The starting design is a 75-residue helical minibinder directed at a VOC family protein from Bacillales. All structures and binding outcomes described here come from computation, not measurement.

Target sequence: MQSQALHVIKNINCIYLPATNTEESAQWYMEHLGLELLRPVDANQAQLGIGSGQAIFLIRSQEPHNLNYTEIGGSEQCALTLEVQDLPSLYEKMKNAGAHVSDLEDNGSCGHNFFAYDPAGNKIDLWSGWPANN

Starting binder sequence: SSEEEVEEALAQLEVRKNEIKELIEEFKKNPSEKLKKKIAYMLRKYALGAAGYVDPAEIQAVFNEFDEAIDAADQ

Structure prediction before any mutation:
Amino acid sequence: MQSQALHVIKNINCIYLPATNTEESAQWYMEHLGLELLRPVDANQAQLGIGSGQAIFLIRSQEPHNLNYTEIGGSEQCALTLEVQDLPSLYEKMKNAGAHVSDLEDNGSCGHNFFAYDPAGNKIDLWSGWPANN
Amino acid sequence: SSEEEVEEALAQLEVRKNEIKELIEEFKKNPSEKLKKKIAYMLRKYALGAAGYVDPAEIQAVFNEFDEAIDAADQ
Repeated sequence: MQSQALHVIKNINCIYLPATNTEESAQWYMEHLGLELLRPVDANQAQLGIGSGQAIFLIRSQEPHNLNYTEIGGSEQCALTLEVQDLPSLYEKMKNAGAHVSDLEDNGSCGHNFFAYDPAGNKIDLWSGWPANN
Repeated sequence: SSEEEVEEALAQLEVRKNEIKELIEEFKKNPSEKLKKKIAYMLRKYALGAAGYVDPAEIQAVFNEFDEAIDAADQ
């Protein structure tokens, strides 16, 4: 099943997220999610890495803005899901720090998740990955 | 081995599918927005993991089952 078939799209390299205050948003991702600044924060943009070559780019918007939308069934949806090393630990740390987070949800064989909202209001799905069980 | 990894993946996918189906049945009996969101979330994760292992038609059938349950609850 490993194929080097020539796909037109080679990779998803990054996501552009709006920021109302780029410095504030960058600090939030660094403090809570441990992302690394890949270069000094600029007032209009920030480039944050997760250690694997992919990046989150924060782009300052002219108006307050986020990427959340209402899907057809009426639920608030986000554009981004992040797999987390040790999700329960992250949840407690963020909740104790006063970050805007949802409840931690048990999805059975699909793992755990919670949602966090960054300073611009972007909804982020934080997911445990698959449970280690048989 | 690669064969053992595929067998384990398929077994885990079956577990996830069956759990989702059980939750859909629960939703039919006791509809709620909380349960609906949970099923929707689990279905999307199942579909992500099932891609490349499970026939797309089988994946779609689980989504259709949930859609039917939602439609019935809206009556």

The binder sits on a group of target strands and neighboring loops. From helix 1, Arg16 lies against the target's Ser109, Cys110 and Trp130, while Glu19 touches Gly108 and hydrogen-bonds to Ser109, including its backbone.

From helix 2, Lys38 hydrogen-bonds to the backbone of target Asp106, and Met42 covers Asn107 and Cys110. Binder Tyr41 rests on the target's Asn107, Asn113, Asp125 and Trp127, with a hydrogen bond to Asp125. Binder Lys45 runs past target Cys110, Trp127 and Trp130, forming a hydrogen bond to Thr81 and a salt bridge to Asp125.

Each trial changes the reference, the best design so far, which at first is the starting design.

## Trial 1: E19Q/Y41S/M42Q/K45F

This variant is predicted to bind far worse and has no reliable pose. Serine is much shorter than Tyr41 and phenylalanine lacks the charge of Lys45, so both bonds to target Asp125 are probably lost. The effects of the four changes cannot be separated.

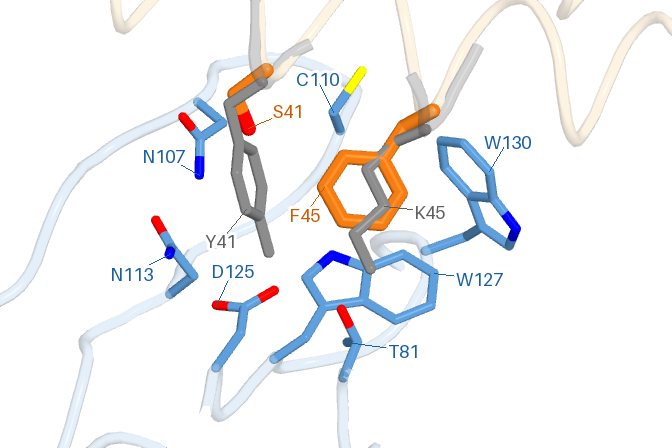
K45F and Y41S near target Asp125 and Trp127, with old side chains gray, new ones orange and target residues blue. Only one of the repeated predictions is pictured each time, with dashes for its possible hydrogen bonds; the discussion ignores those that don't recur across predictions.

## Trial 2: E8R

E8R leaves predicted binding about the same and is not kept. Glu8 in helix 1 has no lasting target contact, and arginine only grazes target Asn133, which may explain why reversing the charge matters so little.

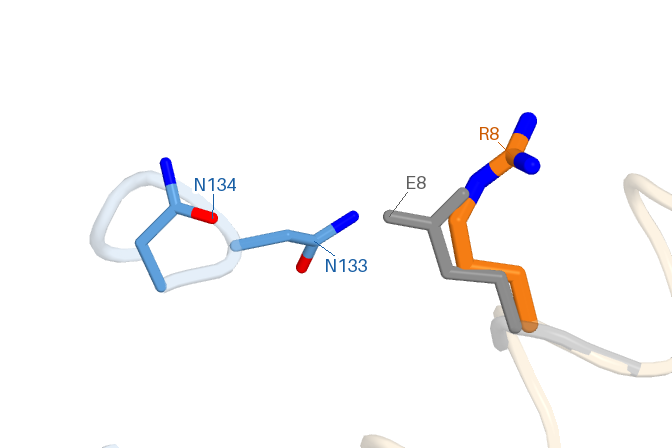
E8R with target Asn133 and Asn134.

## Trial 3: R16Q/M42A

The pair is predicted to impair binding, and the binder cannot be placed with confidence. Arg16 and Met42 both reach target Cys110 in the reference, so shortening them plausibly uncovers that patch.

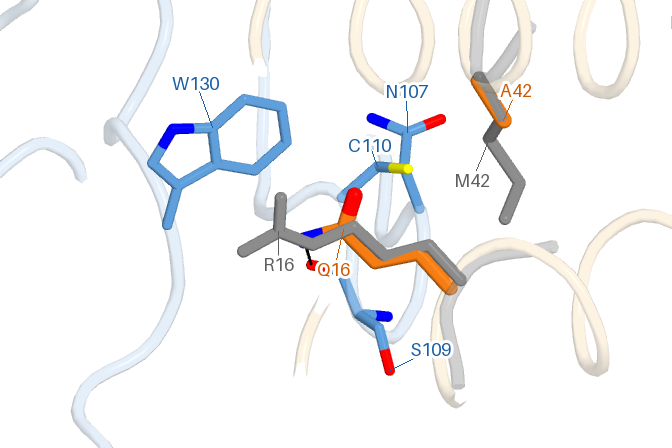
R16Q and M42A around target Ser109, Cys110 and Trp130.

## Trial 4: R44Q

R44Q is predicted to bind better and becomes the reference. Arg44 in helix 2 only brushes target Gln77, and the glutamine holds no persistent contact in this model. The contacts do not explain the gain, though shedding a charge that lacks a partner could help.

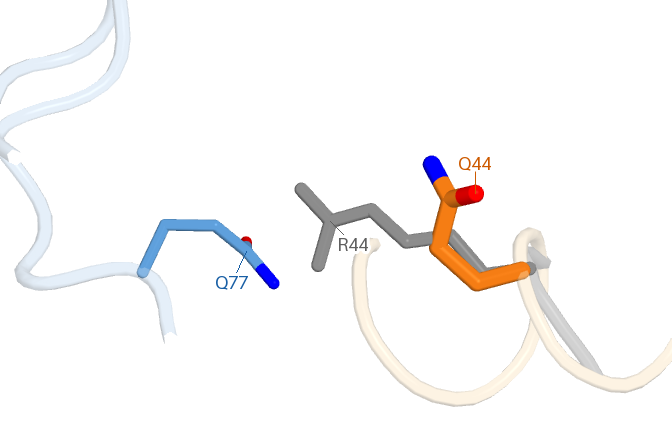
R44Q beside target Gln77.

## Trial 5: E8R/E19A/Y41E/M42I

These changes come out far behind in the prediction, without a dependable pose. Alanine cannot make Glu19's side-chain hydrogen bonds to target Ser109. Glutamate at binder position 41 would also bring a negative charge toward target Asp125, a likely source of repulsion.

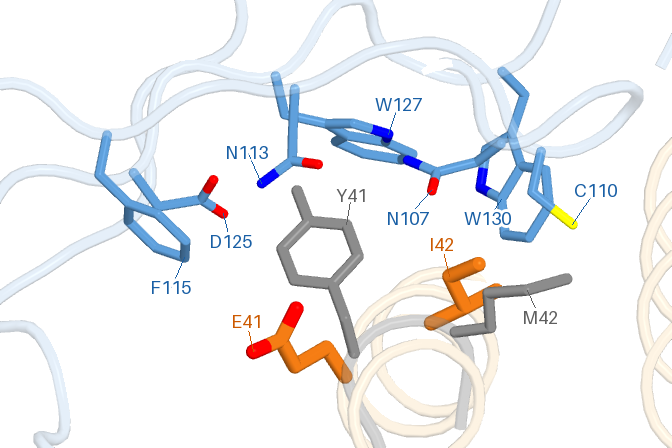
Y41E and M42I near target Asn107, Cys110 and Asp125.

## Trial 6: E19D/K36M/Y41I/G49Y

The combination is computed to be strongly unfavorable, and its placement is uncertain. Aspartate keeps Glu19's charge with less reach, while isoleucine lacks Tyr41's ring and hydroxyl. Tyrosine may also crowd target Trp130, which binder Gly49 just touches.

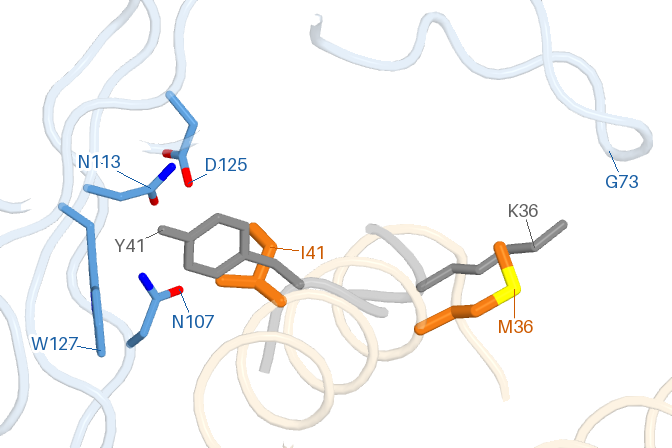
Y41I and K36M with target Gly73, Asp125 and Trp127.

## Trial 7: E8R

On the Gln44 reference, E8R is again computed to be neutral and is set aside. Here Glu8 hydrogen-bonds to target Asn133, whereas arginine only skims Asn133 and Asn134. That bond appears to be worth little.

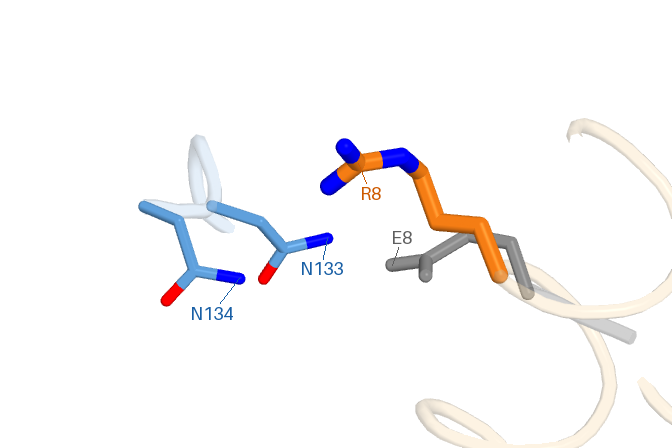
E8R alongside target Asn133 and Asn134.

## Trial 8: E8Y/E19I/Y41P/K45T

This set is predicted to impair binding severely, and no credible pose emerges. Proline may distort helix 2, threonine cannot form Lys45's salt bridge to target Asp125, and isoleucine offers no polar group to target Ser109.

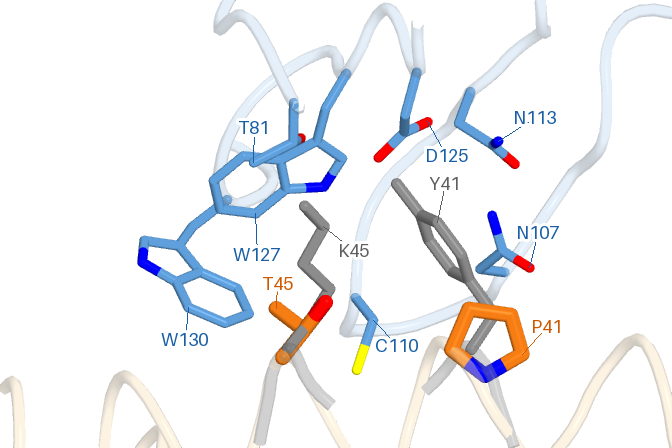
K45T and Y41P, laid onto the earlier design's pose, near target Thr81, Asp125 and Trp127.

## Trial 9: E8R/L13A/Y46A/G52N

The four changes are predicted to improve binding, and all enter the reference. Binder positions 8, 13 and 52 make no sustained target contact afterward, and the hydrogen bonds from Glu8 and Gln12 to target Asn133 disappear. Tyr46 in helix 2 only grazes target Trp130, and its alanine replacement lightly touches Cys110 and Trp130.

Elsewhere, binder Lys36 gains a hydrogen bond to the backbone of target Gly73, and binder Tyr41 reaches target Phe115. Removing bulk may let helix 2 settle differently, but no single change can be credited.

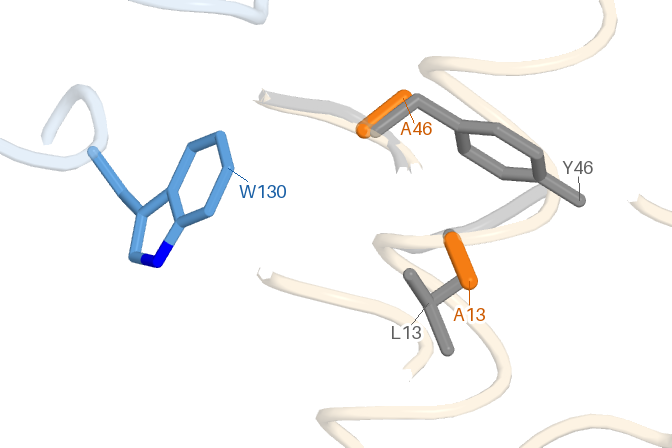
Y46A and L13A with target Trp130.

## Trial 10: E7Q/D55P

The prediction is essentially unmoved by E7Q/D55P, so the reference stands. Neither position 7 in helix 1 nor position 55 in a binder loop engages the target, before or after.

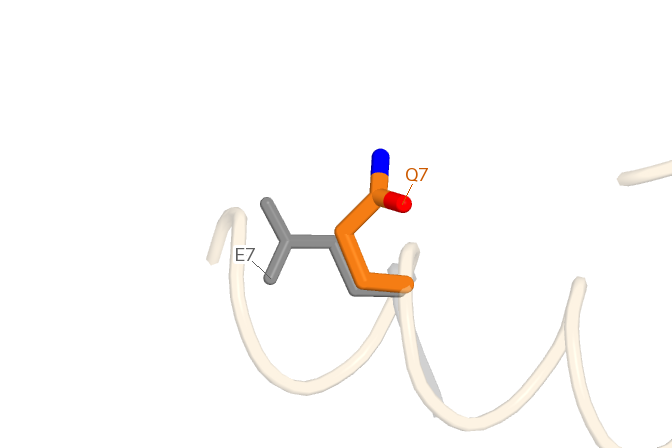
E7Q, with no target residue close enough to be drawn.

## Trial 11: R16I/Y41F/A46R/L48M

This variant is predicted to bind worse. Ile16 keeps the same target neighbors as arginine, Arg46 merely brushes target Trp130, and Met48 meets target Trp127 more fully than leucine does.

Phe41, lacking the hydroxyl, loses the hydrogen bond to target Asp125 and the contact with Phe115. Binder Lys36 also lets go of target Gly73. The missing hydroxyl is a plausible cause of the decline, though it is not tested alone.

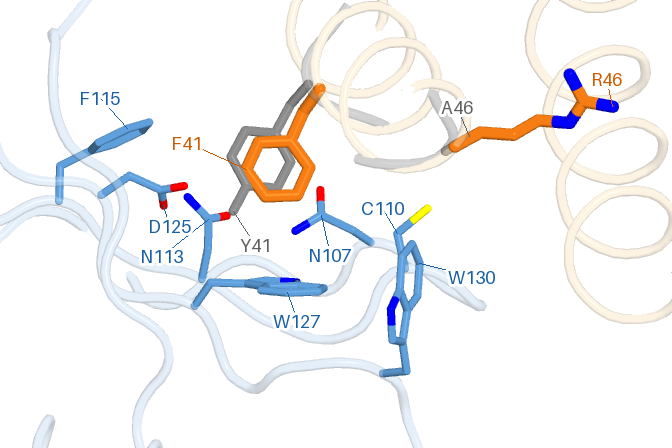
Y41F and A46R near target Phe115, Asp125 and Trp130.

## Trial 12: Q12M/E19Y

Q12M/E19Y falls far behind in the prediction. Met12 adds only a faint contact with target Ser109. Tyr19 skims target Asn107 and Gly108 and loses glutamate's hydrogen bonds to Ser109, while binder Tyr41 slips off target Trp127.

New polar contacts from binder Arg16 and Lys38 do not compensate. This suggests that a carboxylate, able to accept hydrogen bonds from backbone and hydroxyl alike, suits Ser109 better than a bulky ring.

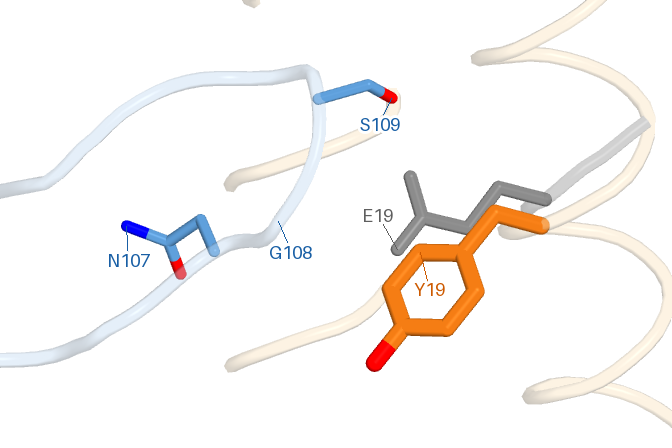
E19Y beside target Asn107, Gly108 and Ser109.

## Trial 13: R16M/E19L/K38S/G49A

These changes are predicted to bind far worse and give no trustworthy pose. Methionine and leucine turn the helix 1 surface facing target Ser109 nonpolar, and serine is probably too short to replace Lys38's bond to the backbone of target Asp106.

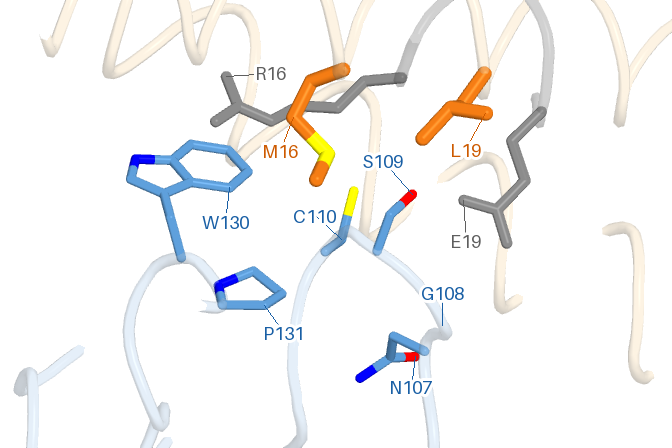
R16M and E19L near target Gly108, Ser109, Cys110 and Trp130.

## Trial 14: M42N/K45L

The pair is computed to be highly unfavorable. Asn42 still meets target Asn107 and Cys110, and Leu45 still lies against target Cys110, Trp127 and Trp130. However, leucine forms neither the salt bridge to Asp125 nor the hydrogen bond to Thr81.

Binder Tyr41 also loses target Phe115 and Trp127, and binder Lys36 loses Gly73. Nonpolar contact alone seems insufficient at position 45, although M42N may share the responsibility.

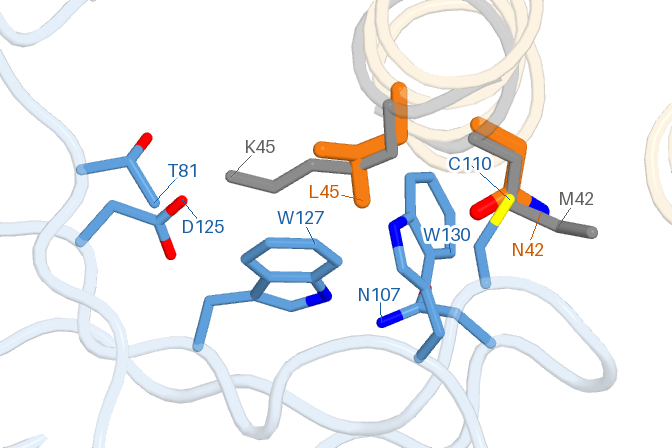
K45L and M42N among target Thr81, Cys110, Asp125 and Trp127.

## Trial 15: Q12G/L48M

Q12G/L48M comes out ahead in the prediction and becomes the reference. Leu48 in helix 2 only grazes target Trp127, whereas the longer, flexible methionine lies against both Trp127 and Trp130. Gly12 lightly touches target Asn134, and binder Tyr41 gives up Trp127.

Fuller coverage of the tryptophan rings is a reasonable explanation. Yet Q12G may contribute, and L48M does not rescue the variant in trial 11.

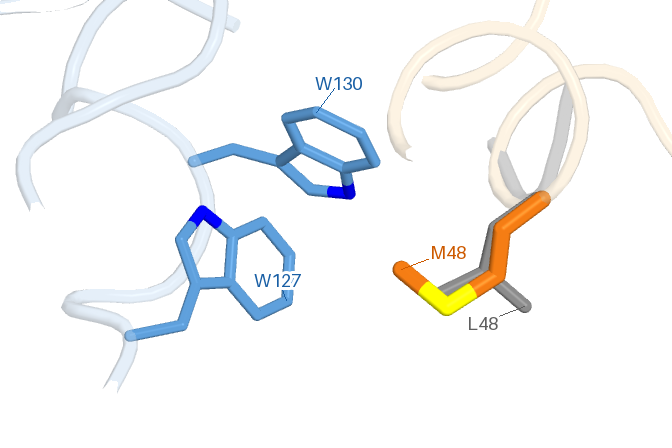
L48M with target Trp127 and Trp130.

## Trial 16: G12Q/Q44R/A46Y/N64D

This set is predicted to impair binding and is not kept. In the reference, Gln44 now hydrogen-bonds to target Gln77, an amide pairing that arginine replaces with a glancing contact. Gln12 and Tyr46 add no new contacts, and Asp64 in helix 3 does not engage the target.

Binder Tyr41 regains target Trp127, evidently without making up the difference. The result agrees with the preference for glutamine in trial 4, although the other changes may contribute.

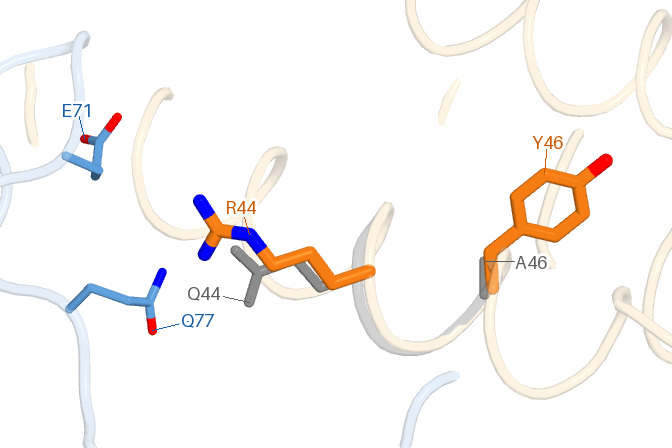
Q44R and A46Y with target Glu71 and Gln77.

## The final design

The best design is the reference from trial 15, carrying E8R/Q12G/L13A/R44Q/Y46A/L48M/G52N. It is predicted to bind far better than the starting design, with a confidently modelled interface.

Final binder sequence: SSEEEVERALAGAEVRKNEIKELIEEFKKNPSEKLKKKIAYMLQKAAMGAANYVDPAEIQAVFNEFDEAIDAADQ

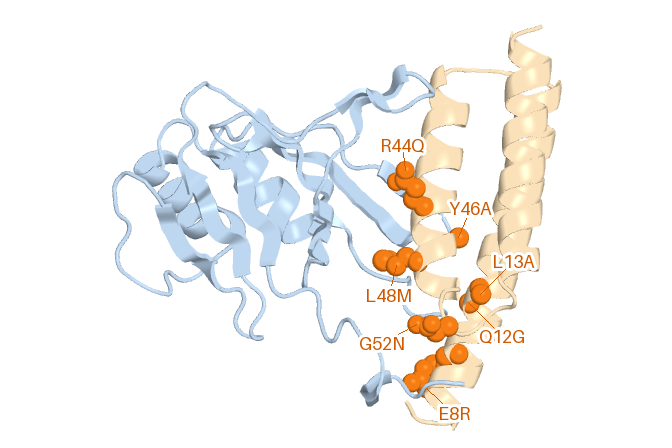
The final complex, with the target pale blue, the binder pale orange and side chains that differ from the start as orange spheres.

The predictions favor keeping a tyrosine at binder position 41 and a lysine at 45, which combine packing with polar bonds to target Asp125. They also favor Glu19 for hydrogen bonding to target Ser109, the long side chains of Arg16 and Met42 around target Cys110, and Lys38 for the backbone of target Asp106. Every variant altering these positions comes out behind, though always with several changes at once.

Around this core, the predictions favor a neutral glutamine at binder position 44, facing target Gln77, the only gain isolated to one change. More tentatively, they favor methionine at 48 against the target's tryptophans and small residues at 12 and 46. Binder positions 7, 8 and 55 appear tolerant. The changes to avoid are those that strip the polar groups facing target Asp125 and Ser109, shorten the side chains over Cys110, or put an acid or a proline in place of binder Tyr41.